# Shaping a minibinder for orotidine 5'-phosphate decarboxylase

The target is orotidine 5'-phosphate decarboxylase from Bradyrhizobium sp.

Target sequence: MPTEIAPRDRLIVALDLPGVAEAEAMITRLGDAVTFYKIGMELTYAGGLGLAERLAADGKQVFMDLKLHDIPNTVERATRQIARLGARFLTVHGFSQSMTAALAGAAGSPLELLAVTVMTSYDDADLAAAGYAMGVKELVARRAVQAKQIGIHGLILSPEETQLVRPLVGPDMQLVTPGIRPAGSDVGDQKRIMTPALAIAGGADRLVVGRPVTGAADPAAAAESIVADIASALALVGKTNRT

Starting binder: GREEIMAELRREYAELVRKIQATPPGNQKRTNQLVRQAVRVFRMLKGVQAGDAAAFNKFARLLAEDIKRDAQ

In silico complex, binder last:
């Protein structure tokens, strides 16, 4: 039986904002349209941990996108603190020591861990300069398989990588994809747009959207439109996935 | 044709996934070898979908090598 995630819970709105006051104003504007927020490093350092705790207490889901990478004892202890905040997702880098330590820190809590496979800003030349013997696709696939073997709950990766990764990790691994744009947002210079529909069809479970929502004239309406697109795409996938 | 080649590449990819899943987690050398092969097949599939003639030729060569291996 496939796991059911409601369409609204599949949209994660990135609060890439410089302060808590700006984030709280945006959350108020979004209201019930958004149930799931991402807090990254910038907002975290500006007071975002307290915001995350308040959001969780108010019944919102929170993704702490901190990309932990440190020695195992530190990763485990930091993960335990994030679990105590009531966060739903936490990113760790896809190194087996970090992933294993984070699982220990999250044990007994509802916190789910997402592994970062390869930063989306890296290309094959960047990996070669850093001393890696393989390109991005191979390293993504290798780390995805390792994450599955270790028991990590999900991966954060580009929408283009979901087709490669989904068969390797199976149906239960959460695939969380940033870089999603509504149709028509990149006129004239885009050869392919990764829309909500294309990402869902390609195997993504959760979509992270920032400026297309937070920069919209009416953020709540923008979020609702994306939720509707997700719901439509899921209906099509459900009809075509029967064996 | 193009659709026949894509179907074969999909079958090859699925078989490599099965082999990866069947490999004990402690055997990372074998797992990594299979992952490399799966990524190679995936890249060929995407190239064929895009109409890349070089991808067709590369896949045909790898198929011929697989036939030789199976005939051993």
């Amino acid at each position: 039986m496939p796991t059911e995630i409601a369409p609204r819970d599949r949209l994660i709105v990135a609060l890439d904002l410089p302060g808590v006051a700006e984030a709280e104003a945006m959350i108020t504007r979004l209201g019930d349209a958004v149930t799931f927020y991402k807090i990254g490093m910038e907002l975290t350092y500006a007071g975002g941990l307290g915001l995350a705790e308040r959001l969780a207490a108010d019944g919102k889901q929170v993704f702490m996108d901190l990309k932990l990478h440190d020695i195992p004892n530190t990763v485990e202890r930091a993960t335990r603190q994030i679990a105590r905040l009531g966060a739903r997702f936490l990113t760790v880098h896809g190194f087996s020591q970090s992933m294993t330590a984070a699982l220990a820190g999250a044990a007994g809590s509802p916190l789910e861990l997402l592994a970062v496979t390869v930063m989306t800003s890296y290309d094959d030349a960047d990996l070669a300069a850093a001393g890696y013997a393989m390109g991005v696709k191979e390293l993504v696939a290798r780390r995805a398989v390792q994450a599955k073997q270790i028991g990590i709950h999900g991966l954060i990766l580009s929408p283009e990588e979901t087709q490669l990764v989904r068969p390797l990790v199976g149906p239960d691994m959460q695939l969380v994809t940033p870089g999603i744009r509504p149709a028509g947002s990149d006129v004239g210079d885009q050869k392919r747009i990764m829309t909500p529909a294309l990402a869902i069809a390609g195997g993504a479970d959760r979509l992270v959207v920032g400026r297309p929502v937070t920069g919209a004239a009416d953020p709540a309406a923008a979020a609702e439109s994306i939720v509707a697109d997700i719901a439509s795409a899921l209906a099509l996938v459900g009809k075509t996935n029967r064996t | 044709g193009r659709e026949e080649i894509m179907a074969e590449l999909r079958r090859e990819y699925a078989e490599l996934v099965r082999k990866i899943q069947a490999t004990p987690p402690g055997n990372q050398k074998r797992t990594n070898q299979l992952v490399r092969q799966a990524v190679r097949v995936f890249r060929m599939l995407k190239g064929v979908q895009a109409g890349d003639a070089a991808a067709f030729n590369k896949f045909a060569r790898l198929l011929a090598e697989d036939i030789k291996r199976d005939a051993q």

Every structure and binding outcome here is computed rather than measured.

## The binder's first two helices

Would the Y13M+A14E+N32D+R43E variant bind more weakly than the starting design, or more strongly?

Result: More strongly, by prediction. On helix 2, D32 adds a salt bridge to target R142, and E43 replaces a like-charge encounter with target K137 by another salt bridge. On helix 1, M13 gives up the tyrosine's backbone hydrogen bond to target L164 and its packing against L164 and P167, while position 14 stays out of contact. Contacts with target V145 and Q149 also lapse. Better charge matching plausibly outweighs these losses, though no mutation is isolated. This variant becomes the reference, the design that new mutations build on and are compared with.

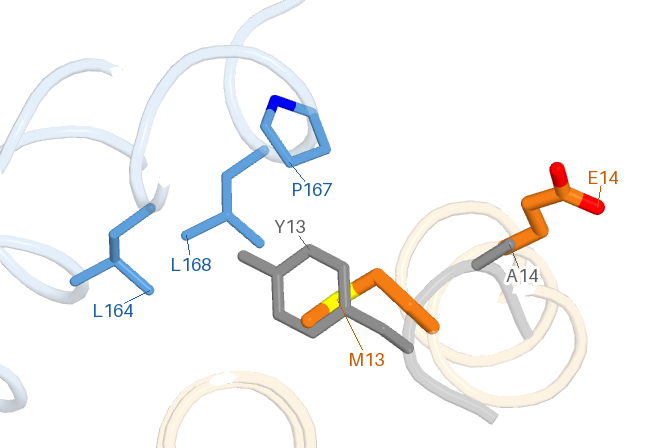
Y13M and A14E with target L164, P167 and L168; old side chains are gray, new ones orange and target residues blue. These views use one predicted model apiece and draw its polar contacts as dashes; a bond that most other predictions lack is treated as absent in the text.

## The middle of helix 2

Does V35D+A38Y+V39F+F42M help or harm binding?

Result: It harms predicted binding severely. In the reference, V35 rests against target A141, R142 and V145, and V39 and F42 meet target K137. The variant cannot be placed reliably, so its contacts are unknown. Burying a charge at 35 or crowding position 39 could be responsible.

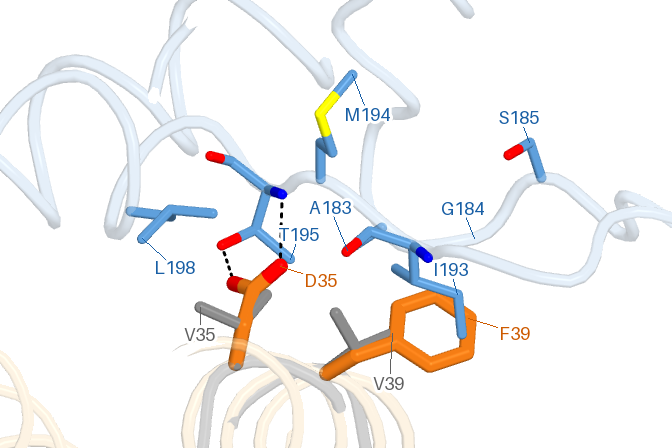
V35D and V39F, with the old binder laid onto the new pose near target A183, I193 and M194.

What does T31K do to binding strength?

Result: Predicted strength decreases. Threonine only grazes target V145 and Q149, whereas lysine hydrogen-bonds to Q149. Despite some added packing nearby, the binder loses its salt bridge to target K137 and its hydrogen bond to Q163. The local gain may shift the helix unfavorably.

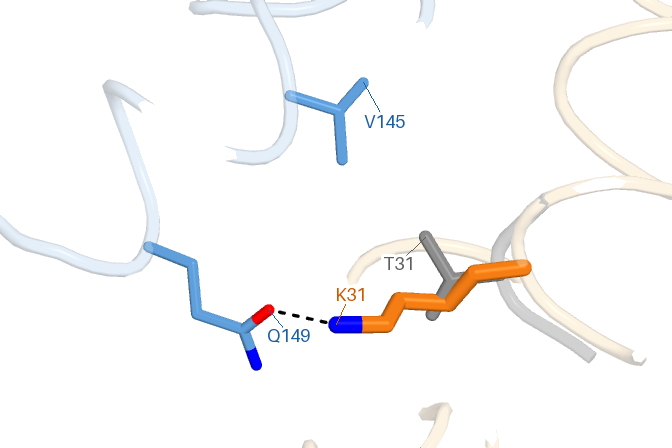
T31K beside target V145 and Q149.

Which better describes V39K: a stronger binder than the reference, or a weaker one?

Result: A far weaker one, as modelled. Valine lies against target K137; with lysine, no dependable binding arrangement emerges. Putting one positive charge against another is the likely problem.

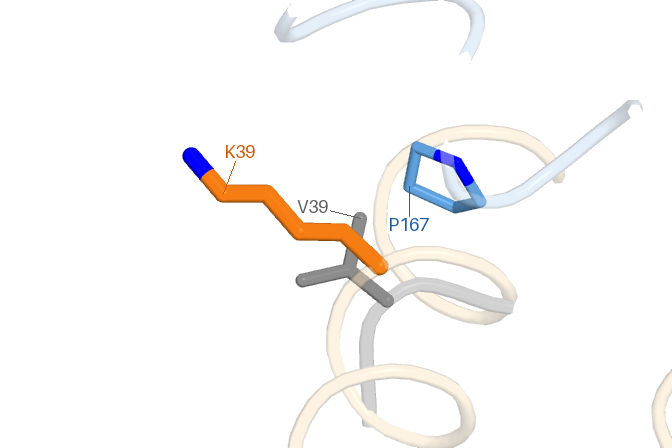
V39K, with the old binder laid onto the new pose near target P167.

## The patch around target L164

Is A38Y+A54E+R61E a better binder, a worse one, or equivalent?

Result: About equivalent, by prediction. A38 scarcely reaches target L168, while Y38 covers L164, P167 and L168 and hydrogen-bonds to the L164 backbone. However, binder E43 and K46 lose their bonds to target K137 and Q163, perhaps cancelling the gain. Positions 54 and 61, on helix 3, make no lasting contact. The reference stays.

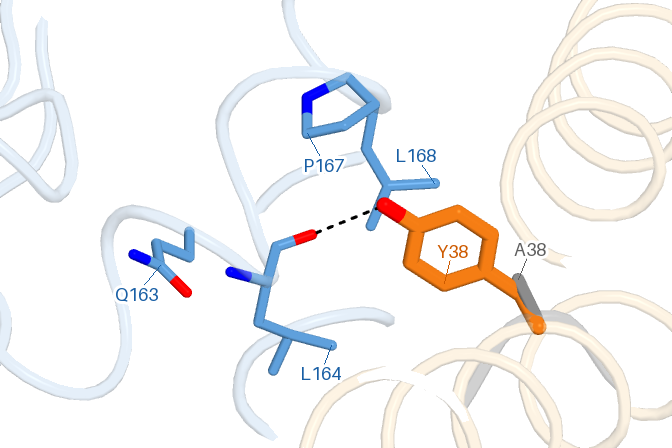
A38Y with target Q163, L164, P167 and L168.

Is F42L going to bind the target worse?

Result: Yes, it is predicted to. Phenylalanine spans target K137, Q163 and L164, whereas leucine meets L164 and P167. Binder V39 and K46 also lose their hold on target K137 and Q163, suggesting that the smaller side chain supports this end less well.

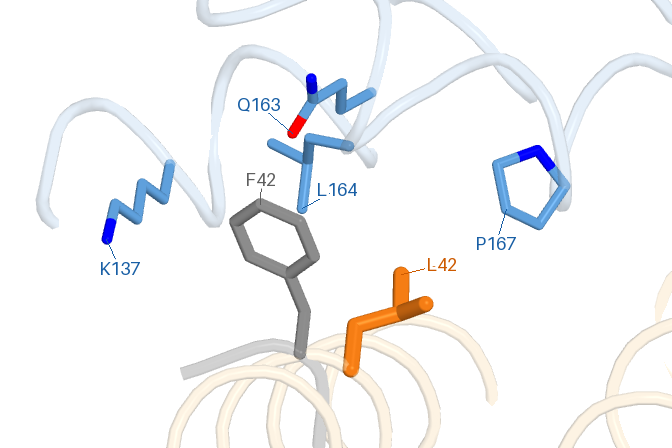
F42L among target K137, Q163, L164 and P167.

Would F42Y bind more weakly than the reference, or more strongly?

Result: Much more weakly, by prediction. Tyrosine keeps the ring's contacts with target Q163 and L164, but binder positions 39, 42 and 43 all stop packing against target K137. The added hydroxyl may be hard to accommodate among these particular neighbors.

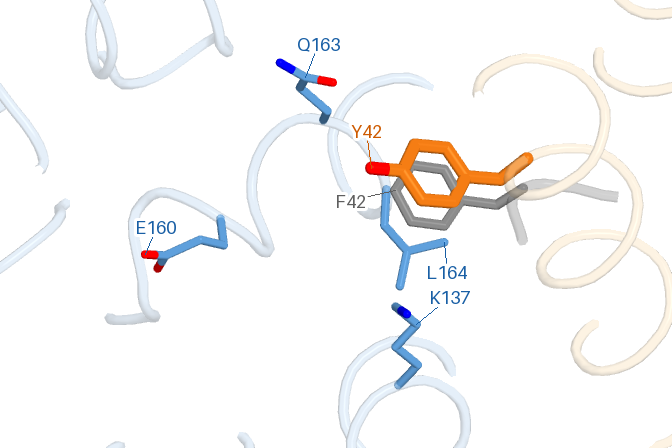
F42Y with target K137, E160, Q163 and L164.

## Around target K137, E138 and R142

Does R36K help or harm?

Result: It harms modelled binding. Both side chains lie against target E138, but only arginine forms the salt bridge. Binder E43 also loses its bridge to target K137. Arginine's longer reach and broader charged group probably offer something that charge alone cannot.

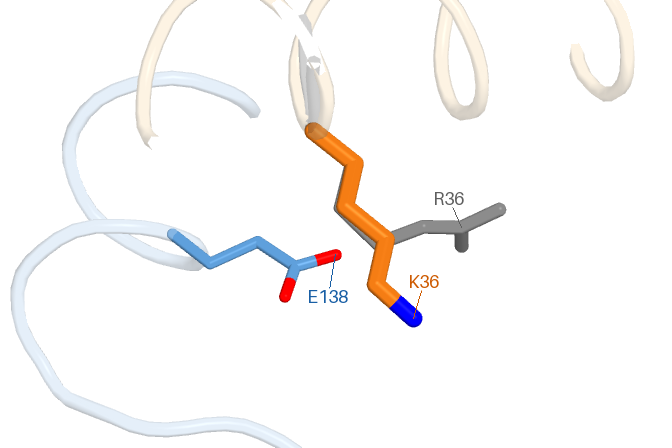
R36K beside target E138.

How does Q28N+E43D+K46Q affect binding strength?

Result: Computed strength falls sharply. The shorter D43 keeps the salt bridge to target K137, but neither it nor binder F42 packs there any longer. Q46 loses the hydrogen bond to target Q163, and N28 loses a faint contact with target Q146. The blame cannot be assigned to any one mutation.

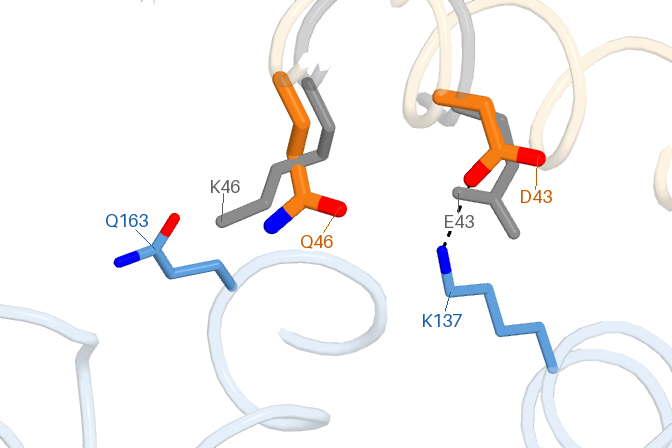
E43D and K46Q with target K137 and Q163.

Is T31I+D32N+E43R a stronger binder than the reference, or a weaker one?

Result: A weaker one is predicted. I31, like threonine, only brushes target V145 and Q149. Restoring the starting residues at 32 and 43 removes the salt bridges to target R142 and K137, and binder R36 loses its bridge to target E138. This supports charge matching as the source of the earlier gain.

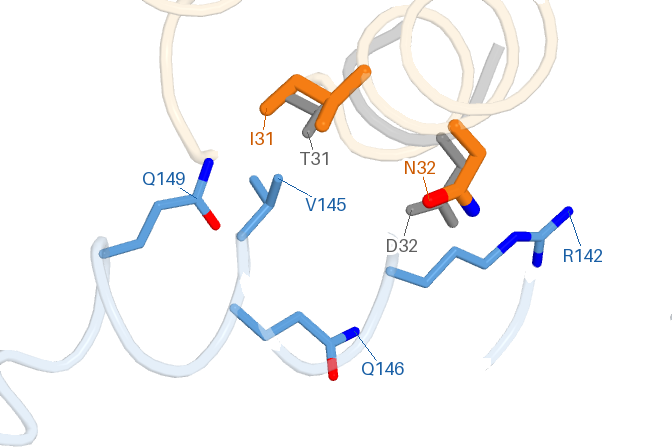
D32N and T31I with target R142, V145, Q146 and Q149.

## The rim and beyond

How does T23V+R30K+R69K rate: better, worse, or equivalent?

Result: Roughly equivalent in predicted binding. These positions, in a loop, helix 2 and helix 3 respectively, have no persistent target contact before or after. Packing against target E138 passes from binder R36 to V39. The mutations are not kept.

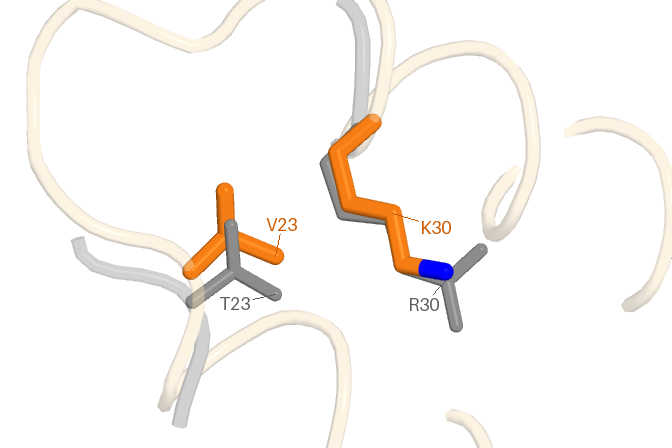
T23V and R30K, with no target residue close enough to draw.

## Along helix 2, from position 32 to 46

Is D32W+R36H+F42A going to bind worse?

Result: No, about equally, by prediction. W32 and H36 give up salt bridges, but W32 lies against target R142 and V145, while H36 meets target M134 and E138 and hydrogen-bonds to R142. Binder R40 takes over the bridge to target E138. These gains may offset A42 losing nearly all of the phenylalanine's contacts. The reference is unchanged.

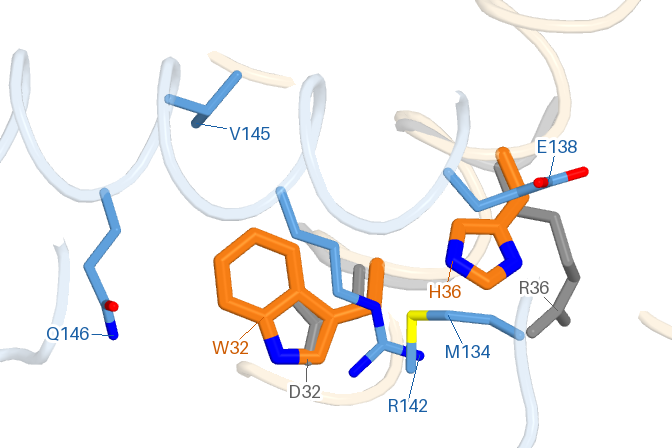
R36H and D32W with target M134, E138, R142, V145 and Q146.

Would D32W alone bind more weakly, or more strongly?

Result: Slightly more strongly, as modelled. Tryptophan forfeits the salt bridge to target R142 but still lies against that residue and extends to V145 and Q146. Its broad ring apparently repays the lost charge pair, with little to spare. This variant becomes the reference.

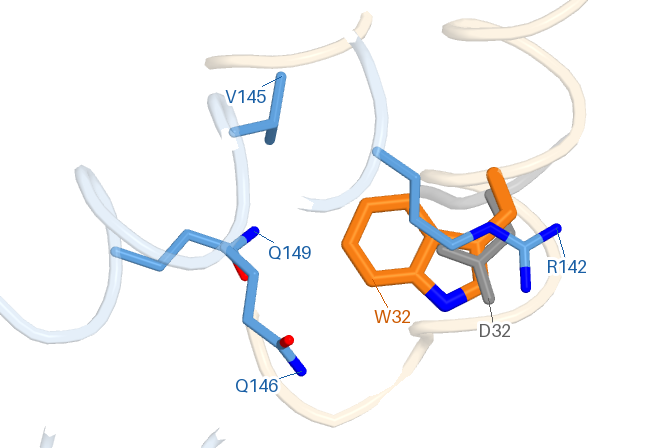
D32W with target R142, V145, Q146 and Q149.

Does E43A help or harm this reference?

Result: It harms predicted binding greatly. Glutamate both packs against target K137 and pairs with its charge; alanine does neither. Binder F42 also slips off that lysine. As a single mutation, this is good evidence that E43 helps secure the interface.

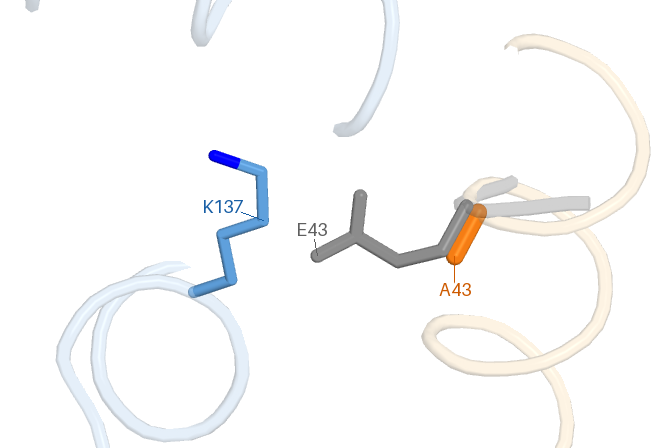
E43A beside target K137.

What does W32N+F42Y+E43R+K46E do to binding strength?

Result: Predicted strength is essentially unaffected. N32 keeps only the contact with target R142, and R43 brings like charge near target K137. Yet position 46, previously out of contact, now forms a salt bridge to K137, and Y42 retains all the phenylalanine's partners. Relocating the negative charge may explain why F42Y, so costly alone, is tolerated here. The reference stays.

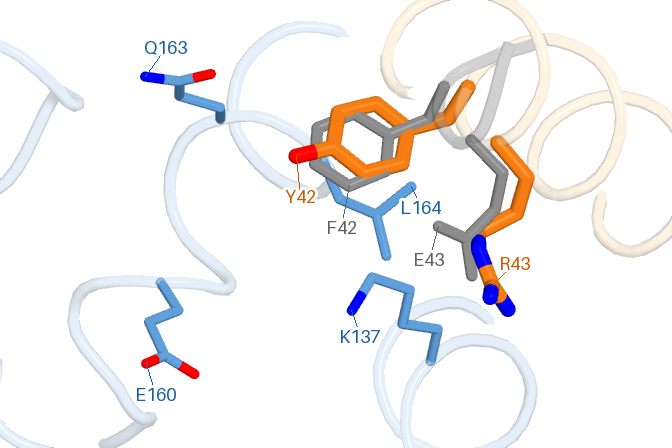
F42Y and E43R with target K137, E160, Q163 and L164.

Which describes W32D+A38Y+A54E: a stronger binder than the reference, or a weaker one?

Result: A stronger binder, by prediction, and the mutations are kept. D32 trades tryptophan's wider packing for the salt bridge to target R142. Y38 reaches beyond alanine to cover target L164, P167 and L168 and hydrogen-bond to the L164 backbone, while E54 stays clear of the target. This time binder E43 keeps its salt bridge, which may let the tyrosine pay off. The sequence differs from the earlier A38Y+A54E+R61E variant only in retaining R61, and the contacts do not explain why that matters.

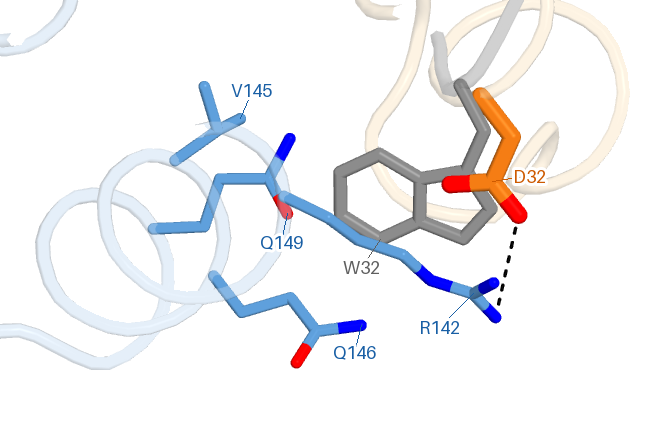
W32D with target R142, V145, Q146 and Q149.

## The whole interface

That last variant is the best overall, predicted to bind far better than the start. It carries Y13M+A14E+N32D+A38Y+R43E+A54E.

Final binder: GREEIMAELRREMEELVRKIQATPPGNQKRTDQLVRQYVRVFEMLKGVQAGDAEAFNKFARLLAEDIKRDAQ

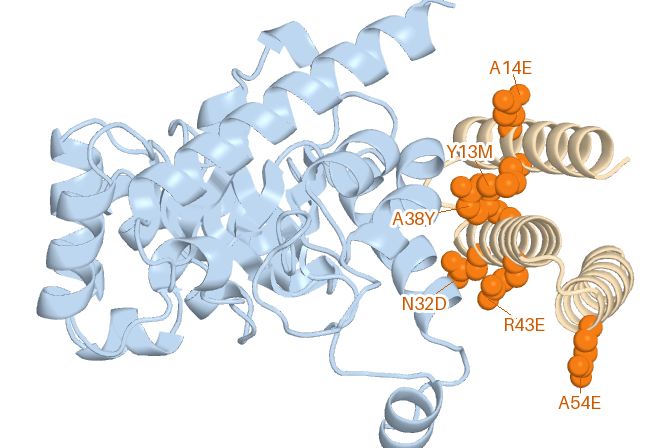
The final complex, with the target pale blue, the binder pale orange and side chains that differ from the start as orange spheres.

What does this target want? The predictions favor a helix 2 whose charges complement the target's: glutamate at 43 for K137, arginine at 36 for E138, and aspartate at 32 for R142. Tryptophan also serves at 32, slightly better in the direct comparison, and glutamate at 46 may offer another way to pair with target K137.

Between these charges, they favor valines at binder positions 35 and 39 and phenylalanine at 42. Tyrosine at 38 appears to suit the target's hydrophobic L164, P167 and L168 patch, provided the salt bridges survive. Binder V17 and I20 add nonpolar support from helix 1.

They disfavor lysine at 31, 36 or 39, removing the acid at 43 without a replacement, and swapping F42 alone for leucine or tyrosine. A charge at 35 is also suspect, though never tested by itself.